The target is the bacterial RNA-binding protein KhpA, or possibly one domain of it: MQRRDGQRPPQRPPRRERPPIDPDLAMNRLATLVRYIAGQLVDDPDAIQVRARRRGRAVILRLSVPHDQLGKVIGREGKIARAIRTMLGIAAVRQGVHASLTIDDQIDAQPTATS

The starting minibinder is: QFSWDEDDEEEVEEMAEALAKAFIAALKFLKEELEEDEDEDEAKEELKEAVSIFSEAFKDFIEEHAPNNPKAAEYFDKFQREAREILQ

Computed backbone of the complex, before any changes:
């Protein structure tokens, strides 16, 4: 037995009135932000690596730090990393892109993957 | 090994200072980006969420690595005051 004529939730207009931003500029700004934050957290900012790729409006960031510095960026139970990802997500929405961040210890001392 | 030398008070104090600087810089960056949109209520809620997340992460660092370090606690208190100013 149906209860009502429709159970459609009310639609809200989107609050997205951001002008289109060059996705390459957005990618560079987000990478700069991540590098700046990570550089403040680790002992040697020159030892970190931030790599960025873009596919349309998807920005994929990879932060690599030395293994002994990983805890300073990730934090207990990953809470520092979560804080960084939250800020990155807010900045990404502002730039009109979607961002993801991988944090690892795979510094470029290893060969790059064949592409 | 994810830990630094937590028995070194200067390293723990330096890390607390680094957290405060990094988180405040990130919040200022976000505020500048959000102010251009004139979506004041949404921007404020996003900043409040970021402050809450950073505060929790900072608090966890203090509890784990510097529970009895007054200088680290001062960096946390300074971070909270500056974050509150950024929200307003």
């Amino acid at each position: 037995m149906q209860r009502r004529d429709g159970q459609r939730p009310p639609q809200r207009p989107p609050r997205r009135e951001r002008p289109p931003i060059d996705p390459d500029l957005a990618m560079n700004r987000l990478a700069t932000l991540v590098r700046y934050i990570a550089g403040q957290l680790v002992d040697d900012p020159d030892a970190i690596q931030v790599r960025a790729r873009r596919r349309g409006r998807a920005v994929i960031l990879r932060l690599s730090v030395p293994h002994d510095q990983l805890g300073k960026v990730i934090g207990r139970e990953g809470k520092i990393a979560r804080a960084i990802r939250t800020m990155l997500g807010i900045a990404a929405v502002r730039q009109g892109v979607h961002a993801s961040l991988t944090i690892d210890d795979q510094i470029d001392a290893q060969p790059t993957a064949t592409s | 090994q994810f830990s630094w030398d937590e028995d070194d008070e200067e390293e723990v104090e330096e890390m607390a200072e680094a957290l405060a600087k990094a988180f405040i810089a990130a919040l200022k960056f976000l505020k500048e980006e959000l102010e251009e949109d004139e979506d004041e209520d949404e921007a404020k809620e996003e900043l409040k969420e970021a402050v809450s997340i950073f505060s929790e992460a900072f608090k966890d660092f203090i509890e784990e690595h510097a529970p009895n370090n007054p200088k680290a606690a001062e960096y946390f208190d300074k971070f909270q005051r500056e974050a509150r100013e950024i929200l307003q």

All structures and effects on binding described here are predicted by a model, not measured in a laboratory.

We begin with Q1N/E36R, which leaves predicted affinity about the same. The binder's first residue only grazes the target either way. Its new Arg36, in helix 1, rests against the target's Arg29, so any packing gained may be offset by like-charge repulsion. We keep the starting design.

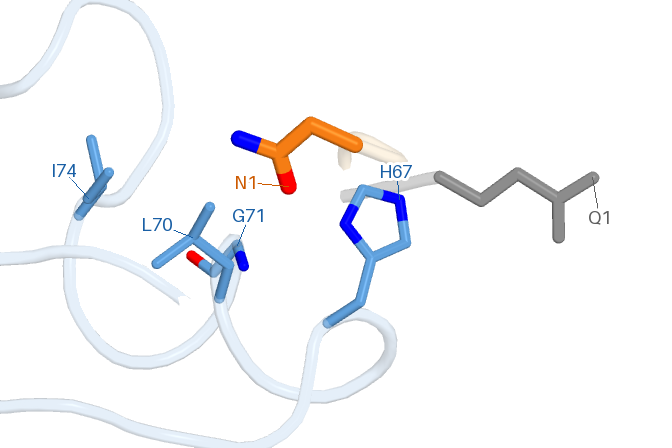
Q1N beside the target's His67, Leu70, Gly71 and Ile74, with the old side chain gray, the new one orange and target residues blue. In every panel, a dashed line is a polar contact in that particular model; the text goes by what most predictions agree on, which may be fewer bonds.

E33L/F54K is computed to be roughly neutral. In helix 1, Leu33 trades a salt bridge with the target's Arg29 for packing against Arg29, Ala91 and Gln95. In helix 2, Lys54 touches the target's Ala83 and Met87, as phenylalanine did, and hydrogen-bonds to the Ala83 backbone. Neither change is kept.

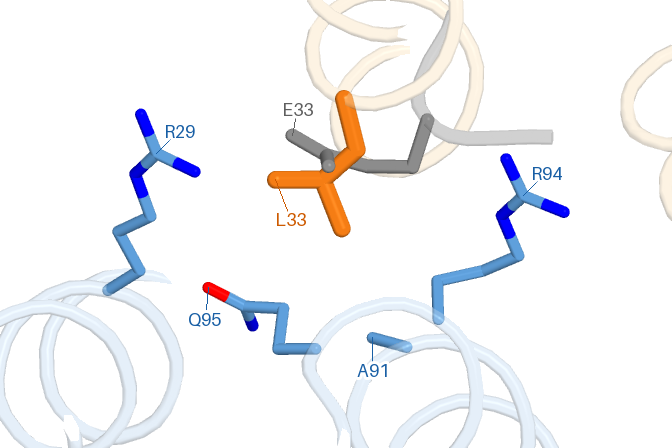
E33L with the target's Arg29, Ala91, Arg94 and Gln95.

With A25P, predicted affinity increases sharply. Alanine in helix 1 hardly reached the target's Tyr36, whereas proline packs against it. The binder also gains a hydrogen bond from its Lys21 backbone to Tyr36, and a salt bridge from its Glu36 to the target's Arg18. Proline usually strains a helix, but here its ring plausibly makes a good partner for the aromatic side chain. This becomes the best design so far.

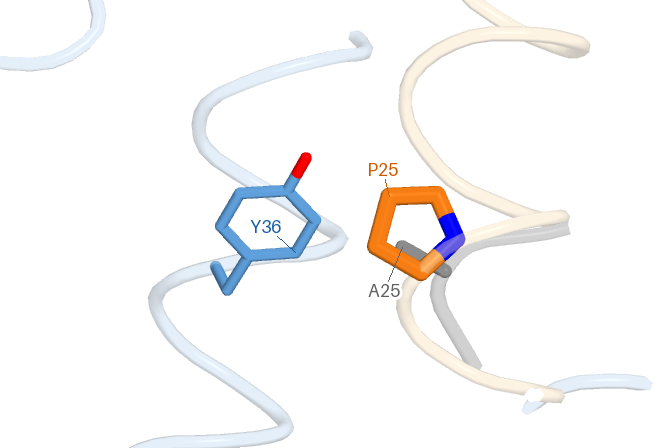
A25P and the target's Tyr36.

A57D makes the design far less likely to bind, by the model. Alanine in helix 2 sat lightly by the target's Lys79 and Ala83. Aspartate presses on Lys79 without forming a salt bridge, the binder shifts, and its Trp4 leaves the target's Gly71 and Lys72. The spot may be too tight for a charged group.

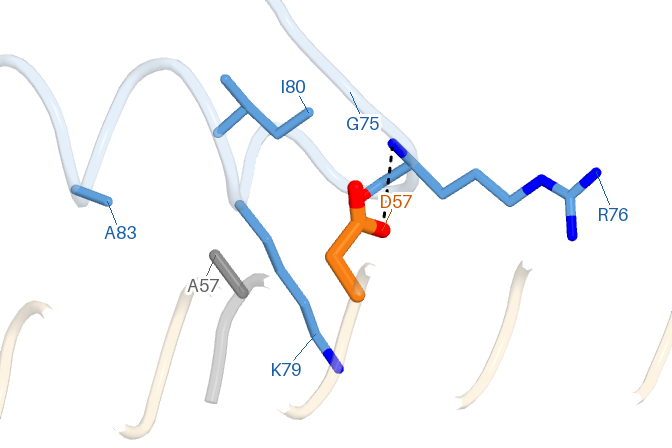
A57D among the target's Gly75, Arg76, Lys79, Ile80 and Ala83.

For F2M/E11Y/L30I, predicted affinity decreases steeply. Met2, in the binder's opening loop, has no stable contact, while Tyr11 in helix 1 reaches the target's Arg76. Further along that helix, Leu30 touched the target's Ile90 and Ala91, but isoleucine keeps only Ile90. Branching near the backbone may fit poorly there, though the three changes cannot be separated.

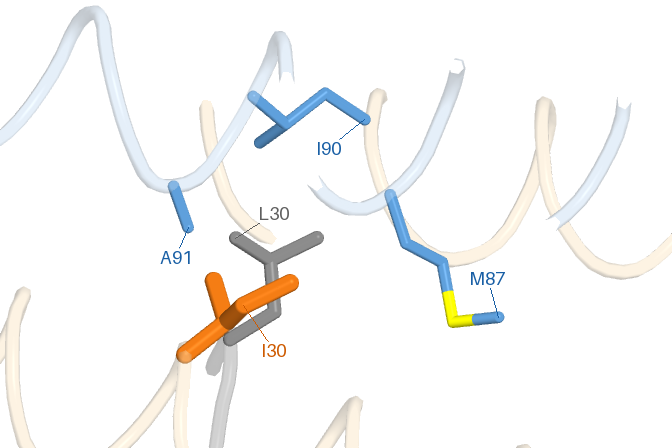
L30I with the target's Met87, Ile90 and Ala91.

P25R is computed to be unfavorable. Arginine gives up the packing on the target's Tyr36 and merely brushes Gln40. The binder shifts and loses the hydrogen bond from its Lys21 backbone, which supports the idea that a compact ring suits this position.

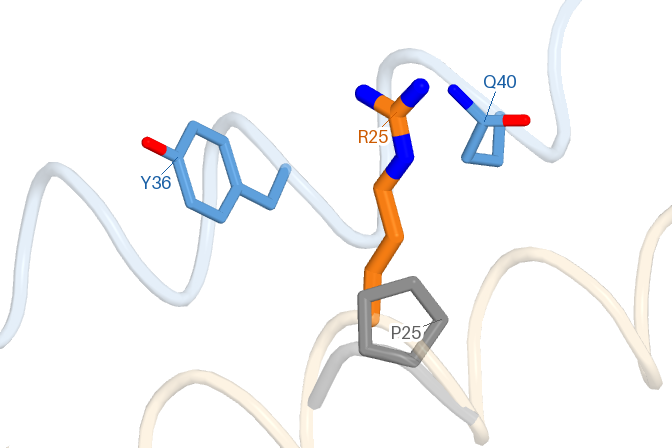
P25R near the target's Tyr36 and Gln40.

Predicted affinity also decreases with A26F. Alanine in helix 1 packed on the target's Ile37, and phenylalanine adds Leu33 and Met87. Yet the binder's Trp4 loses the target's Gly71, and its Glu36 loses Arg18. The bulky ring may wedge the partners apart, at a cost the added contacts do not repay.

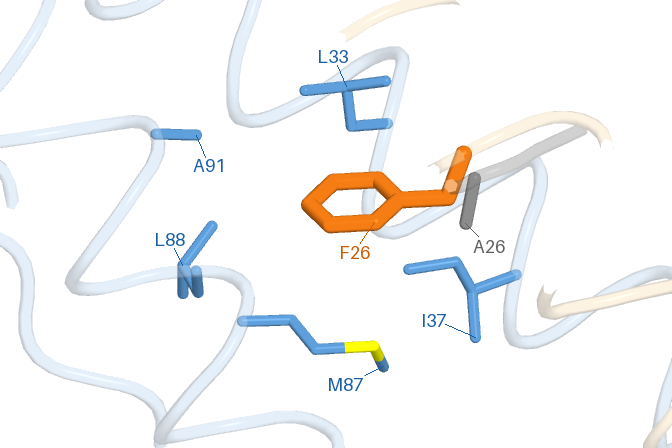
A26F among the target's Leu33, Ile37, Met87, Leu88 and Ala91.

D37N/A57S is computed to be strongly unfavorable. The binder's Asp37, in the loop after helix 1, formed a salt bridge with the target's Arg94, which neutral asparagine only skims. Ser57 makes the same faint contacts as alanine. The lost charge pair is the visible suspect, but serine may contribute.

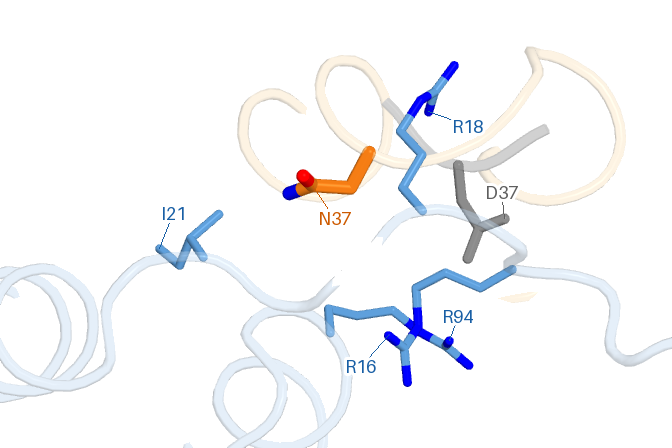
D37N with the target's Arg16, Arg18, Ile21 and Arg94.

W4Y/E33L is much more likely to bind, by the model. In the opening loop, Tyr4 keeps tryptophan's contact with the target's Lys72 but drops Gly71. The binder's Leu33 exchanges the Arg29 salt bridge for packing on the target's Ala91, Arg94 and Gln95, whose carbon-rich portions could suit leucine. E33L was neutral earlier, with a different partner and no Pro25, so we cannot credit either change alone. Both enter the best design so far.

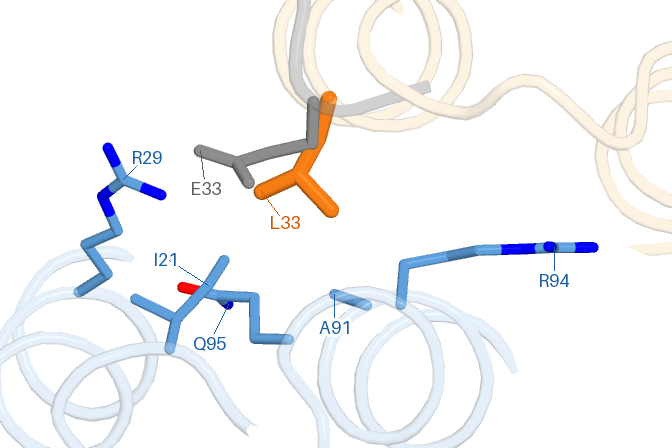
E33L with the target's Ile21, Arg29, Ala91, Arg94 and Gln95.

L19G/L33I brings a large decrease in predicted affinity. Leu19 in helix 1 lay against the target's Leu41 and Ile80, a hydrophobic patch that glycine leaves almost bare. The binder's Ile33 retains only Gln95 of leucine's three partners. Either loss could matter.

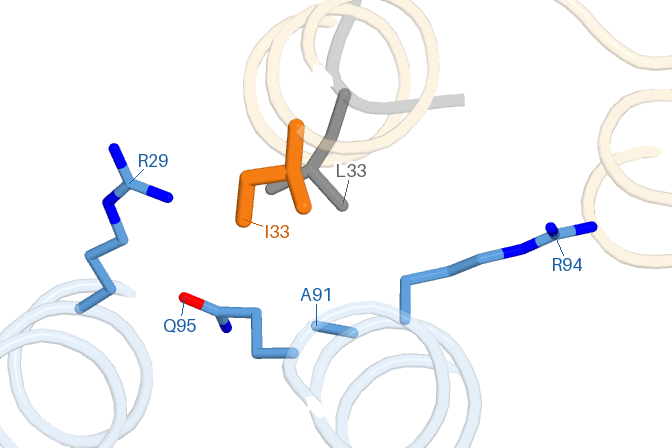
L33I with the target's Arg29, Ala91, Arg94 and Gln95.

F29E is about as likely to bind as the best design so far, by the model. Glutamate in helix 1 packs on the target's Leu33, as phenylalanine did, while contacts elsewhere come and go. An aromatic ring seems dispensable here, but with no clear gain, Phe29 stays.

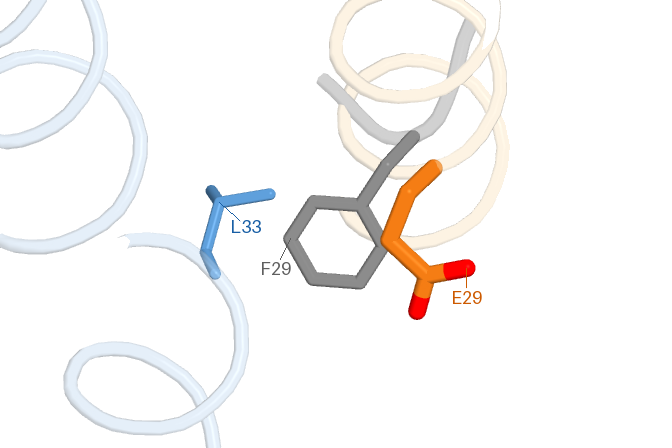
F29E and the target's Leu33.

A26G is computed to be very unfavorable. Without the methyl group, the binder loses its snug contact with the target's Ile37, and glycine may also loosen helix 1. Since phenylalanine fared poorly too, the position appears sized for alanine.

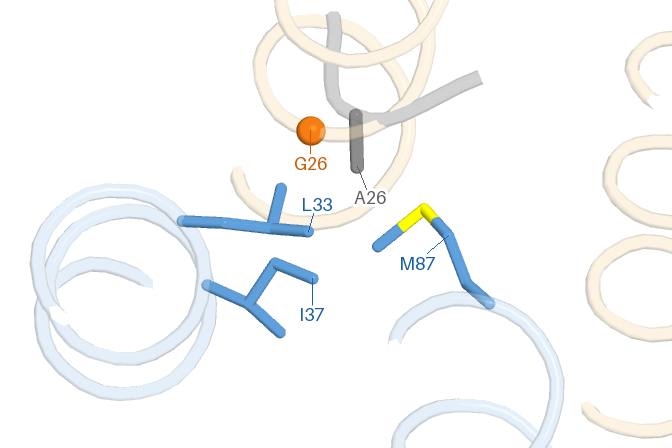
A26G near the target's Leu33, Ile37 and Met87.

With Q1S/M15K/P25V, predicted affinity decreases greatly. Ser1 loses a marginal contact. Met15 in helix 1 packed on the target's Lys72, but Lys15, perhaps repelled, finds no lasting partner. Val25 still touches the target's Tyr36 and adds Gln40, yet the hydrogen bond from the binder's Lys21 backbone disappears. The blame cannot be assigned to one change.

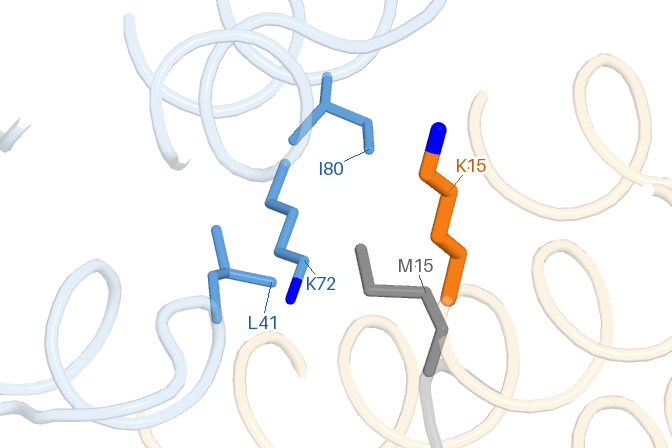
M15K with the target's Leu41, Lys72 and Ile80.

M15Q/E46W/F54W is far less likely to bind, by the model. Gln15 keeps the target's Lys72 and hydrogen-bonds to the Leu41 backbone. In helix 2, Trp46 stays on the target's Ile90 and adds Val93, but forfeits glutamate's salt bridge with Arg94. Trp54 adds the target's Ile37 to Ala83, Ile84 and Met87. The missing charge or crowding by the large rings could outweigh these gains.

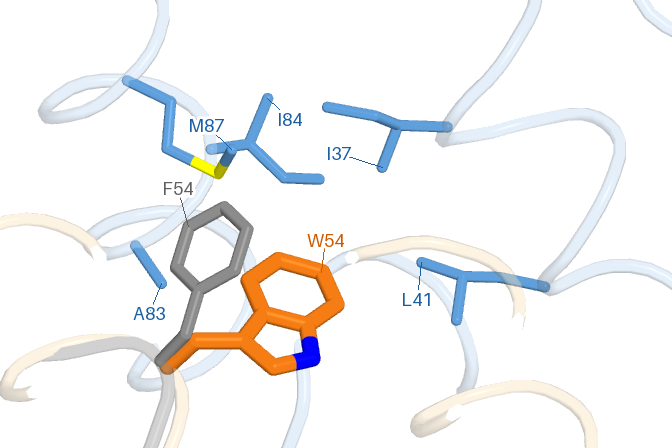
F54W among the target's Ile37, Leu41, Ala83, Ile84 and Met87.

Predicted affinity decreases for A26G/E64Q. Gly26 again loses firm contact with the target's Ile37, and Gln64 in helix 2 touches the target's Arg76 without the former salt bridge. The drop is smaller than for A26G alone, which the contacts do not explain, so this variant does not show that the bridge is needed.

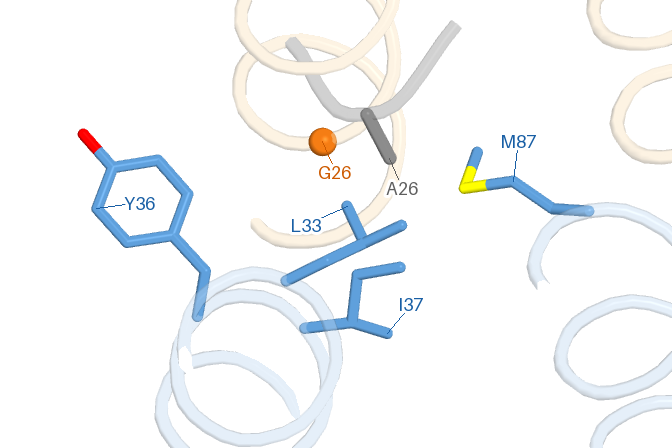
A26G near the target's Leu33, Tyr36, Ile37 and Met87.

S3G/M15F/F54A is computed to be favorable. Serine in the opening loop had no steady contact, whereas the Gly3 backbone hydrogen-bonds to the target's Lys72. Phe15 keeps Lys72 and extends onto the hydrophobic Leu41 and Ile80. Ala54 surrenders nearly all of phenylalanine's packing, but the binder's Phe23 and Leu27 now reach the target's Met87, perhaps using the freed space. We keep all three changes, whose separate effects are unknown.

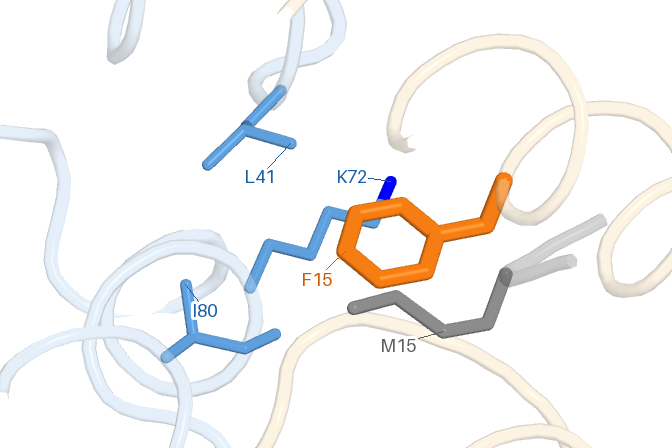
M15F with the target's Leu41, Lys72 and Ile80.

The best design overall thus carries S3G/W4Y/M15F/A25P/E33L/F54A and is far more likely to bind than the starting one, by the model. Its sequence is: QFGYDEDDEEEVEEFAEALAKAFIPALKFLKELLEEDEDEDEAKEELKEAVSIASEAFKDFIEEHAPNNPKAAEYFDKFQREAREILQ

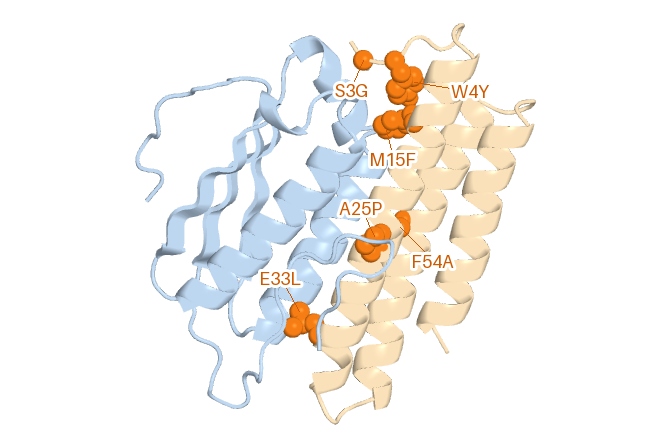
The final complex, with the target pale blue, the binder pale orange and side chains that differ from the start as orange spheres.

So what does KhpA want from a binder? The predictions favor a hydrophobic face on helix 1, matched in size to the target's helices. The clearest preferences are the binder's Pro25 against the target's Tyr36 and its Ala26 against Ile37. With evidence only from combined changes, they also favor the binder's Phe15 and Leu19 over the target's Leu41 and Ile80, and its Leu30 and Leu33 around Ala91. The binder's Gly3 and Tyr4 meet the target's Lys72, while position 29 tolerates glutamate and position 54 need not be large.

Around that face, the favored design pairs acidic side chains with the target's basic ones: Asp37 and Glu46 with Arg94, Asp60 with Arg76 and Lys79, and Glu64 with Arg76, although none was tested alone. The predictions argue against aspartate at binder position 57, arginine at 25, and either glycine or a bulky ring at 26. More tentatively, they discourage stripping the side chain from 19, putting lysine at 15, or removing the charges facing the target's Arg94.